User: How does this 91-residue minibinder sit on its target, a bacterial integron cassette protein?

Target: MTLLTRGENTSIAEVTGISAIGLWLVAADREYFVPFADYPDFLQATVAQIYRVENPSPTQLYWPDLDVDIDLNALQEPERFPLVFQR

Starting design: MAEKLRRYLAEKLAPKGARDMSVRLFVDGGETVLELRFNLDYRGEIRPVRIEADSAAEFVENLRGVLYYYMIPSRRERRELLERVEEIIAQ

The two are predicted to dock like this:
């Protein structure tokens, strides 16, 4: 008897396509596009490095070979996070 | 210290879209306040940024958030920048 299912992978994010202008990925059953224009860190990456993505929290993606963090909410709704901090 | 910090951050953040940077130190209610301001060109929109803090720790933490969400995806690049900021403030 196996306890493993298809969903036993530790990463719930998967890169599904790479194009000249960005990469496509799925996280939590939603599709996202990461433009290289906004994330030039990928421009010199190998295909293997791009496909190695981790999902350490529900909204966070991390590419360990590239040391790149991307927040999924910031990708879709960047205005959500504060730019003004008063004391 | 404020001019050294301004020059450092202007140098490091201009390629990330930061413009019109100013850094000030002033006293308010007996506390020294550090203020960073700049305009961020983010995806074609100009977004004003202001970080005002009365401790180095709070300044650095708030700056870390802006860098993480808007400007510097590289974890190492962010860490190195913030460590240098801490060094400058401590001088």
């Amino acid at each position: 008897m196996t306890l493993l299912t298809r969903g036993e992978n530790t990463s719930i994010a998967e890169v599904t396509g790479i194009s000249a202008i960005g990469l496509w990925l799925v996280a939590a059953d939603r599709e996202y596009f990461v433009p290289f224009a906004d994330y030039p860190d990928f421009l010199q990456a190998t295909v293997a490095q791009i496909y190695r993505v981790e999902n350490p929290s529900p909204t966070q993606l991390y590419w360990p070979d590239l040391d790149v963090d991307i927040d999924l909410n910031a990708l879709q709704e960047p205005e959500r996070f504060p730019l003004v901090f008063q004391r | 210290m404020a001019e050294k910090l301004r020059r450092y951050l202007a140098e490091k953040l201009a390629p990330k879209g930061a413009r019109d940077m100013s850094v000030r130190l002033f006293v308010d209610g007996g506390e020294t306040v550090l203020e960073l301001r700049f305009n961020l060109d983010y995806r074609g929109e100009i977004r004003p940024v202001r970080i005002e803090a009365d401790s180095a720790a709070e300044f650095v933490e708030n700056l870390r958030g802006v860098l993480y969400y808007y400007m510097i995806p590289s974890r190492r690049e962010r860490r190195e920048l913030l460590e240098r900021v801490e060094e400058i403030i401590a001088q």

Model: The binder's third strand pairs backbone to backbone with the target's tail at Leu83 and Phe85. Its second helix covers target Phe81, Leu83 and Phe85, while its arginines form salt bridges with target Asp38 and Asp69. All structures and effects here are model predictions, untested by experiment.

User: Binder Arg43 forms a salt bridge with target Asp38, and binder Tyr69 rests against target Asp71 and Phe81. Would R43S+Y69F make a stronger or weaker binder?

Model: Weaker, by prediction, so the starting design remains the running best. The mutant has no reliable placement. Losing either the charge or the hydroxyl could be responsible.

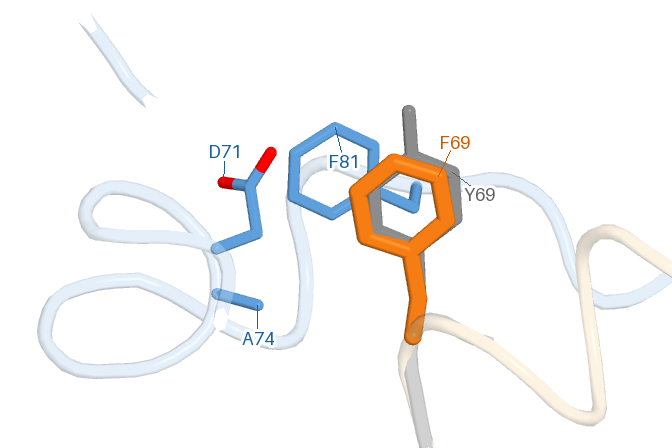
Y69F is overlaid on the earlier pose near target Asp71, Ala74 and Phe81, with the old side chain gray, the new orange and the target blue. Dashes in these pictures mark polar contacts in a single prediction; a bond that most other predictions lack is treated as absent in the text.

User: Binder Ala53 only grazes target Arg87. What happens to binding with R43A+A53E?

Model: Predicted binding gets weaker, and both are dropped. The pose is uncertain, but alanine cannot keep the bridge to target Asp38, and the added glutamate apparently doesn't compensate.

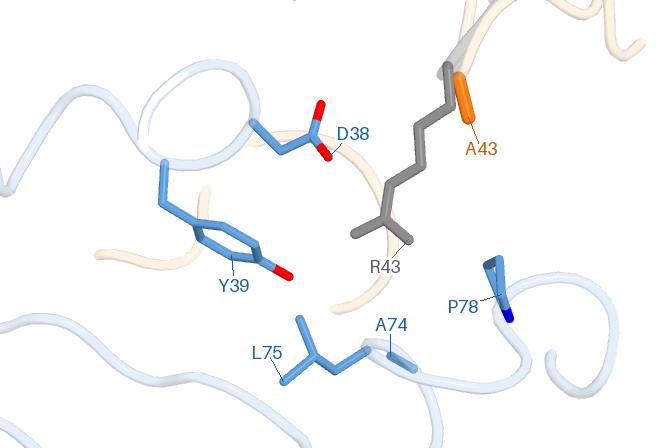
R43A is overlaid on the earlier pose near target Asp38, Tyr39 and Pro78.

User: Binder Glu52 pairs its backbone with target Phe85. Does R43K+E52F tighten or loosen the modelled complex?

Model: It loosens it, leaving no trustworthy pose, so the start stands. Lysine keeps the charge, so arginine's reach or shape may matter, though Phe52 could equally be at fault.

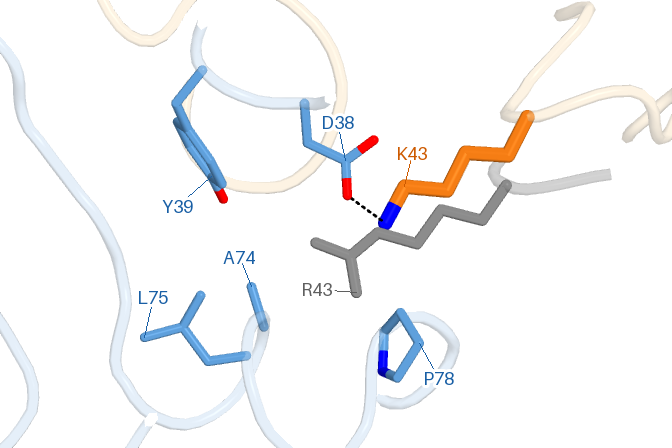
R43K is shown with target Asp38, Tyr39 and Pro78.

User: Binder Asn62, in the second helix, touches target Phe85. Binder Pro73, in the following loop, touches target Tyr39 and pairs backbones with target Asp69. Is N62H+P73H an upgrade?

Model: Yes, a large predicted upgrade, and the new running best. Both histidines keep those contacts. Binder Tyr68 gains a hydrogen bond to target Gln60, while binder Tyr70 leaves target Pro78 and binder Arg75 loses a hydrogen bond to target Asp67. The imidazole rings may suit their aromatic neighbours, but neither can be credited alone.

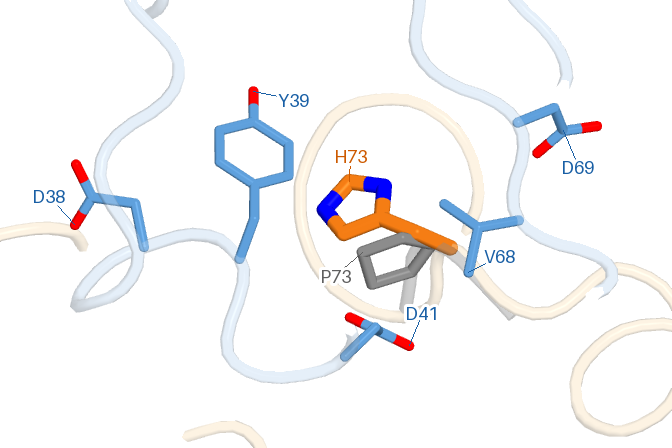
P73H is shown with target Tyr39, Asp41 and Asp69.

User: Binder Tyr42 lies against target Pro78, and binder Arg50 pairs backbones with target Leu83 and Phe85. Would Y42F+R50L be a step backward?

Model: No, a predicted step forward, and both carry over. Phe42 keeps the proline contact. Leu50 keeps the pairing and adds packing against target Val84 and Gln86, plausibly because a nonpolar side chain suits that face of the tail. Their separate contributions are unknown.

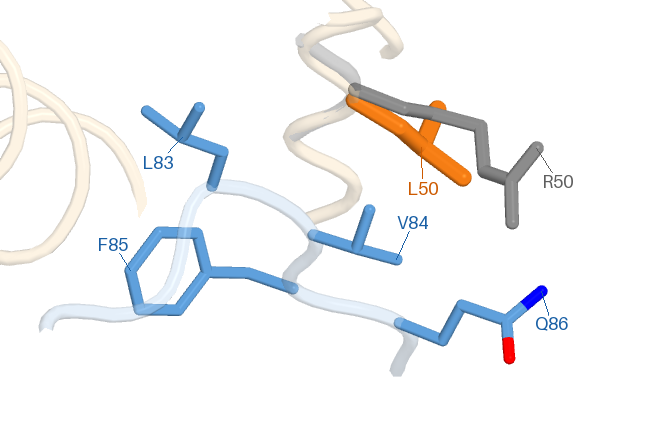
R50L is shown with target Leu83, Val84, Phe85 and Gln86.

User: Binder Tyr70 nestles by target Phe81 and Leu83, hydrogen bonding to the backbone of target Pro78 and Phe81. Binder Arg76's backbone bonds to target Asp67. Would you call Y70W+R76E stronger or weaker?

Model: Weaker in the model, so neither stays. Trp70 still packs but loses the bond to target Pro78, and Glu76 puts negative charge beside target Asp67. Either could hurt.

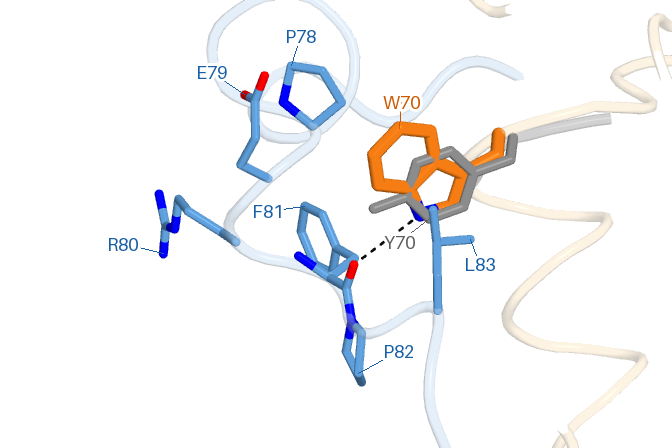
Y70W is shown with target Pro78, Glu79, Phe81 and Leu83.

User: Binder Val33 touches target Arg87, and binder Tyr69 still meets target Asp71 and Phe81. What happens if we go with V33Y+Y69I?

Model: Computed binding gets weaker, and the running best holds. Both replacements keep those contacts, and Ile69 adds target Ala74. Target Arg87 trades its salt bridge from binder Asp54 to Glu52. That rearrangement, or losing the ring at 69, may be the cost.

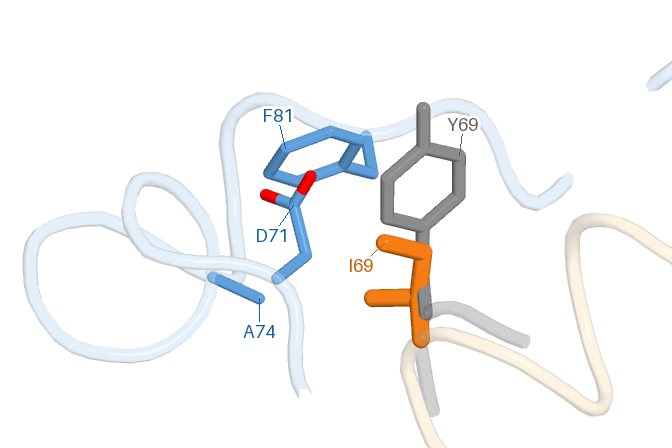
Y69I is shown with target Asp71, Ala74 and Phe81.

User: Binder Tyr68 hydrogen bonds to target Gln60 and lies over target Asp69 and Asp71. Binder Ser74 merely brushes target Asp41, Asp67 and Val68. Does Y68F+S74H tighten or loosen the complex?

Model: It tightens the modelled complex and becomes the running best. Phe68 keeps its packing without the hydrogen bond, and His74 settles against target Asp67. The hydroxyl seems dispensable, at least alongside a larger loop residue that may fill spare room.

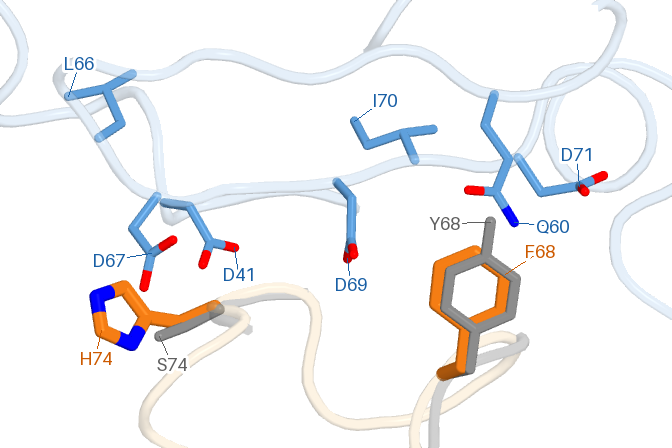
Y68F+S74H is shown with target Gln60, Asp67, Asp69 and Asp71.

User: Binder His73 touches target Tyr39 and pairs with target Asp69, while binder Arg76 bonds to target Asp67. Is H73P+R76K an upgrade?

Model: No, a large predicted downgrade, so both are discarded. The backbone bonds survive, but Pro73 misses target Tyr39. This suggests histidine matters there, although proline made that contact in the starting design and the lysine's effect isn't separated.

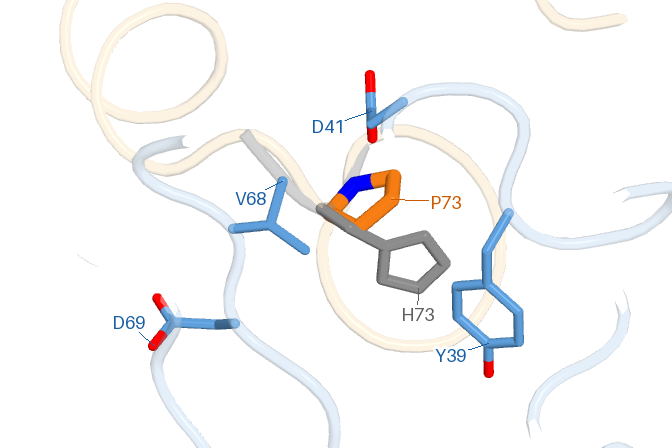
H73P is shown with target Tyr39, Asp41 and Asp69.

User: Binder Asp28 holds target Arg87 by a salt bridge and a backbone hydrogen bond, and binder His62 touches target Phe85. Would D28Y+H62F be a step backward?

Model: Yes, predicted binding worsens sharply, and neither is kept. Tyr28 makes no lasting contact. Phe62 still meets target Phe85, but binder Val66 no longer does. The lost charge pair or disturbed helix packing could explain it.

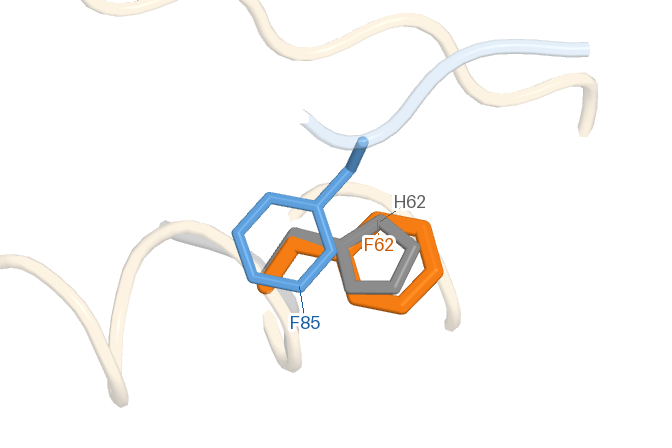
H62F is shown with target Phe85.

User: Binder Phe42 leans on target Pro78, and binder Val49 on target Leu83. Would F42V+V49I give a stronger or weaker binder?

Model: Much weaker, the model predicts, so the running best stays. Val42 falls out of contact, and neighbouring Arg43 loses contacts with target Asp38 and Tyr39. Ile49 still touches target Leu83, but binder Val66 loses it. Valine may be too short at 42, or isoleucine too bulky at 49.

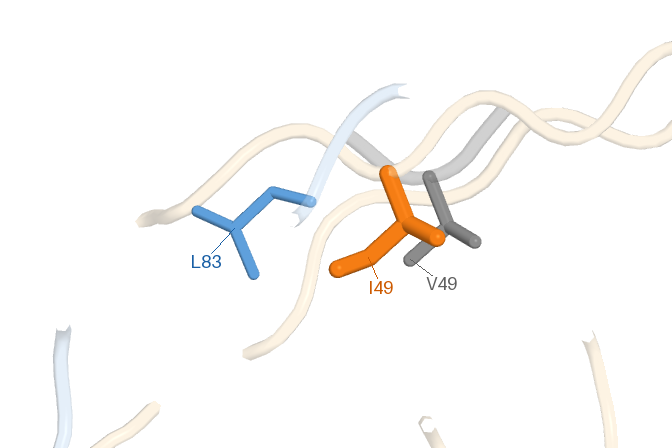
V49I is shown with target Leu83.

User: Binder Glu45 sits near the like-charged target Glu79. Binder Arg75 touches target Tyr62, pairs backbones with target Asp67 and bridges to target Asp69. What happens with E45H+R75E?

Model: Predicted binding gets far weaker, and the mutant is set aside. No dependable pose emerges. Placing glutamate beside the target's aspartates probably outweighs any relief at 45.

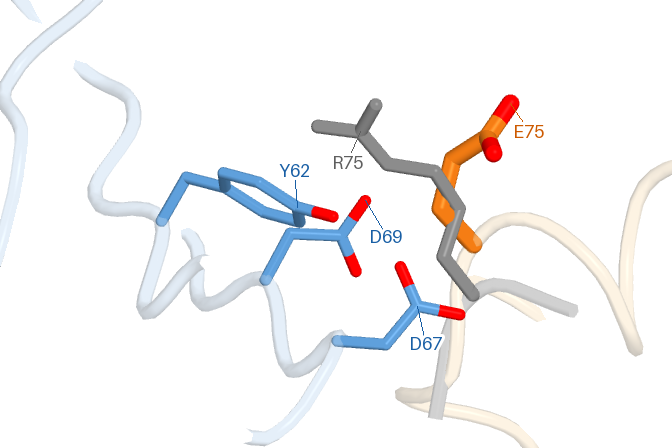
R75E is shown with target Tyr62, Asp67 and Asp69.

User: With binder Asp28 on target Arg87 and binder Tyr69 on target Asp71 and Phe81, does D28E+Y69L tighten or loosen the complex?

Model: It loosens the modelled complex greatly, so neither carries over. Glu28 keeps its bonds, and Leu69 keeps its partners and adds target Ala74. Binder Arg43 loses its hydrogen bond to target Tyr39, but the contacts don't explain so large a drop.

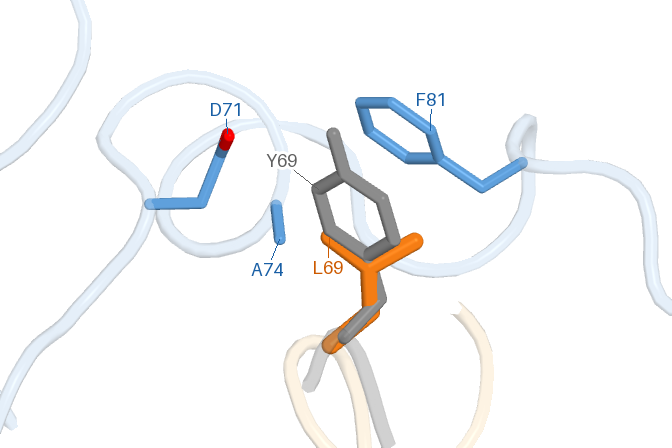
Y69L is shown with target Asp71, Ala74 and Phe81.

User: Binder Tyr70 now lies among target Glu79, Phe81 and Leu83, and binder Arg78 bridges to target Asp69. Is Y70E+R78L an upgrade?

Model: No, a steep predicted downgrade, leaving the running best unchanged. The placement is unreliable. Glutamate likely suits that greasy, partly acidic patch poorly, and leucine cannot form the salt bridge.

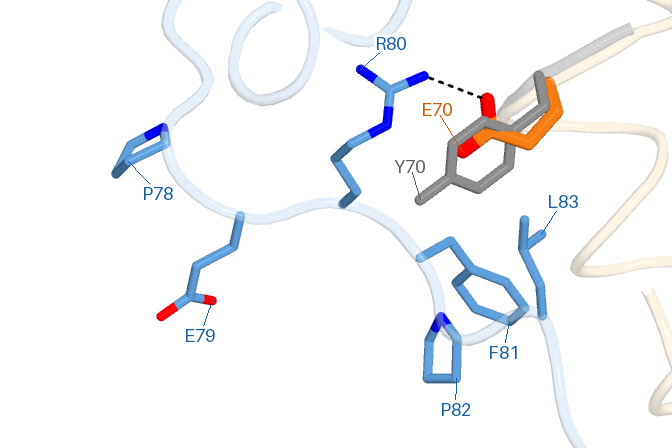
Y70E is shown with target Glu79, Phe81 and Leu83.

User: Binder Phe42 touches target Pro78, and binder Glu52 bonds to the backbone of target Phe85 and Arg87. Would F42L+E52Q be a step backward?

Model: Yes, computed binding worsens, and both are dropped. Gln52 keeps those bonds and adds packing against target Gln86 and Arg87, but Leu42 loses steady contact. As with valine, the missing ring is a plausible cause.

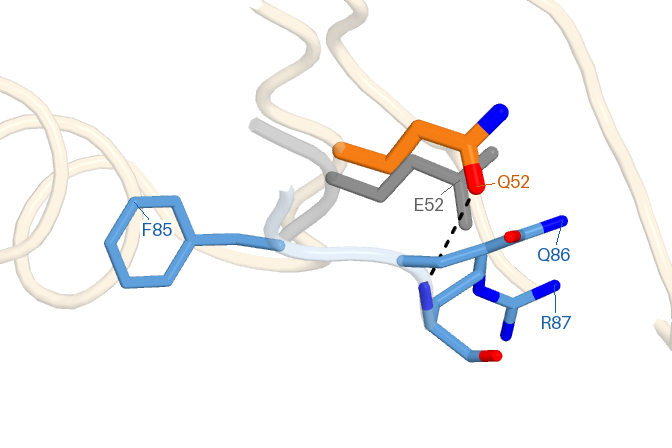
E52Q is shown with target Phe85, Gln86 and Arg87.

User: Binder Asp28 holds target Arg87, while binder Ile51 hardly reaches target Phe85. Would D28A+I51K be stronger or weaker?

Model: Far weaker by prediction, so it isn't adopted. Lys51 touches target Leu83 and Phe85 and bonds to the backbone of target Pro82, but Ala28 loses target Arg87 and binder Val66 loses target Phe85. Those losses may outweigh the gains.

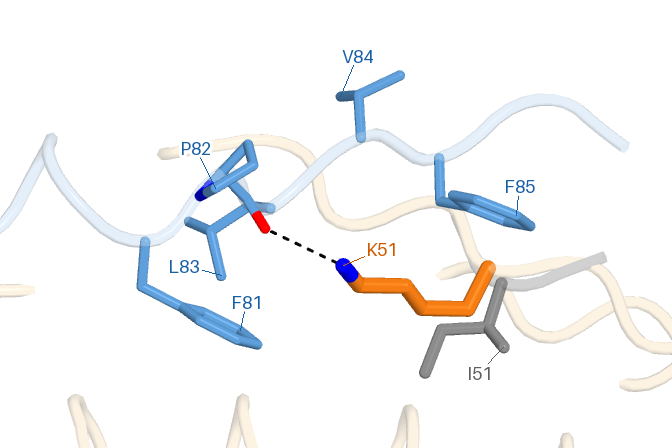
I51K is shown with target Pro82, Leu83 and Phe85.

User: Which design comes out best, and what does this target want?

Model: The best carries Y42F+R50L+N62H+Y68F+P73H+S74H. It is predicted to bind far better than the start, with a confidently modelled interface.

Final design: MAEKLRRYLAEKLAPKGARDMSVRLFVDGGETVLELRFNLDFRGEIRPVLIEADSAAEFVEHLRGVLFYYMIHHRRERRELLERVEEIIAQ

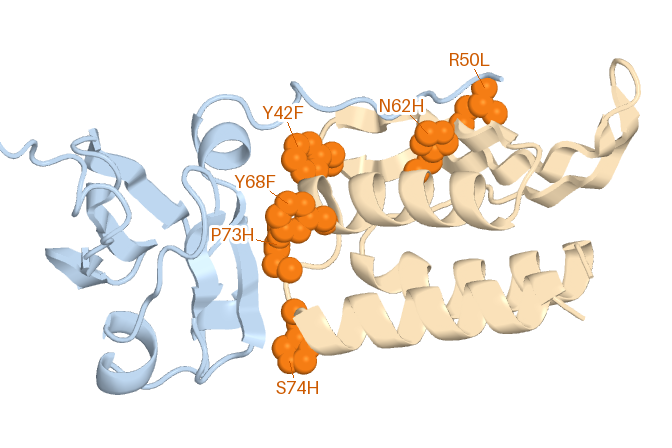
The whole complex shows the target in pale blue and the binder in pale orange, with side chains that differ from the start as orange spheres.

The predictions favor a binder strand that pairs with the target's tail through positions 50 and 52, with leucine at 50 covering target Val84. Nonpolar binder Val49 and Val66 meet target Leu83, and Val66 also meets target Phe85.

They also favor rings around that core: binder Phe42 on target Pro78, His62 on target Phe85, Phe68 over target Asp69 and Asp71, Tyr69 and Tyr70 by target Phe81, His73 on target Tyr39, and His74 on target Asp67. Complementary charges line the edges, with binder Arg43 facing target Asp38, binder Arg75 and Arg78 facing target Asp69, and binder Asp28 and Asp54 facing target Arg87.

On the binder, they disfavor acids at 70, 75 or 76, aliphatic replacements at 42 or 69, a return to proline at 73, and replacing Arg43 or Asp28, even with the same charge. Every mutation came paired with another, so each single-position preference remains an inference.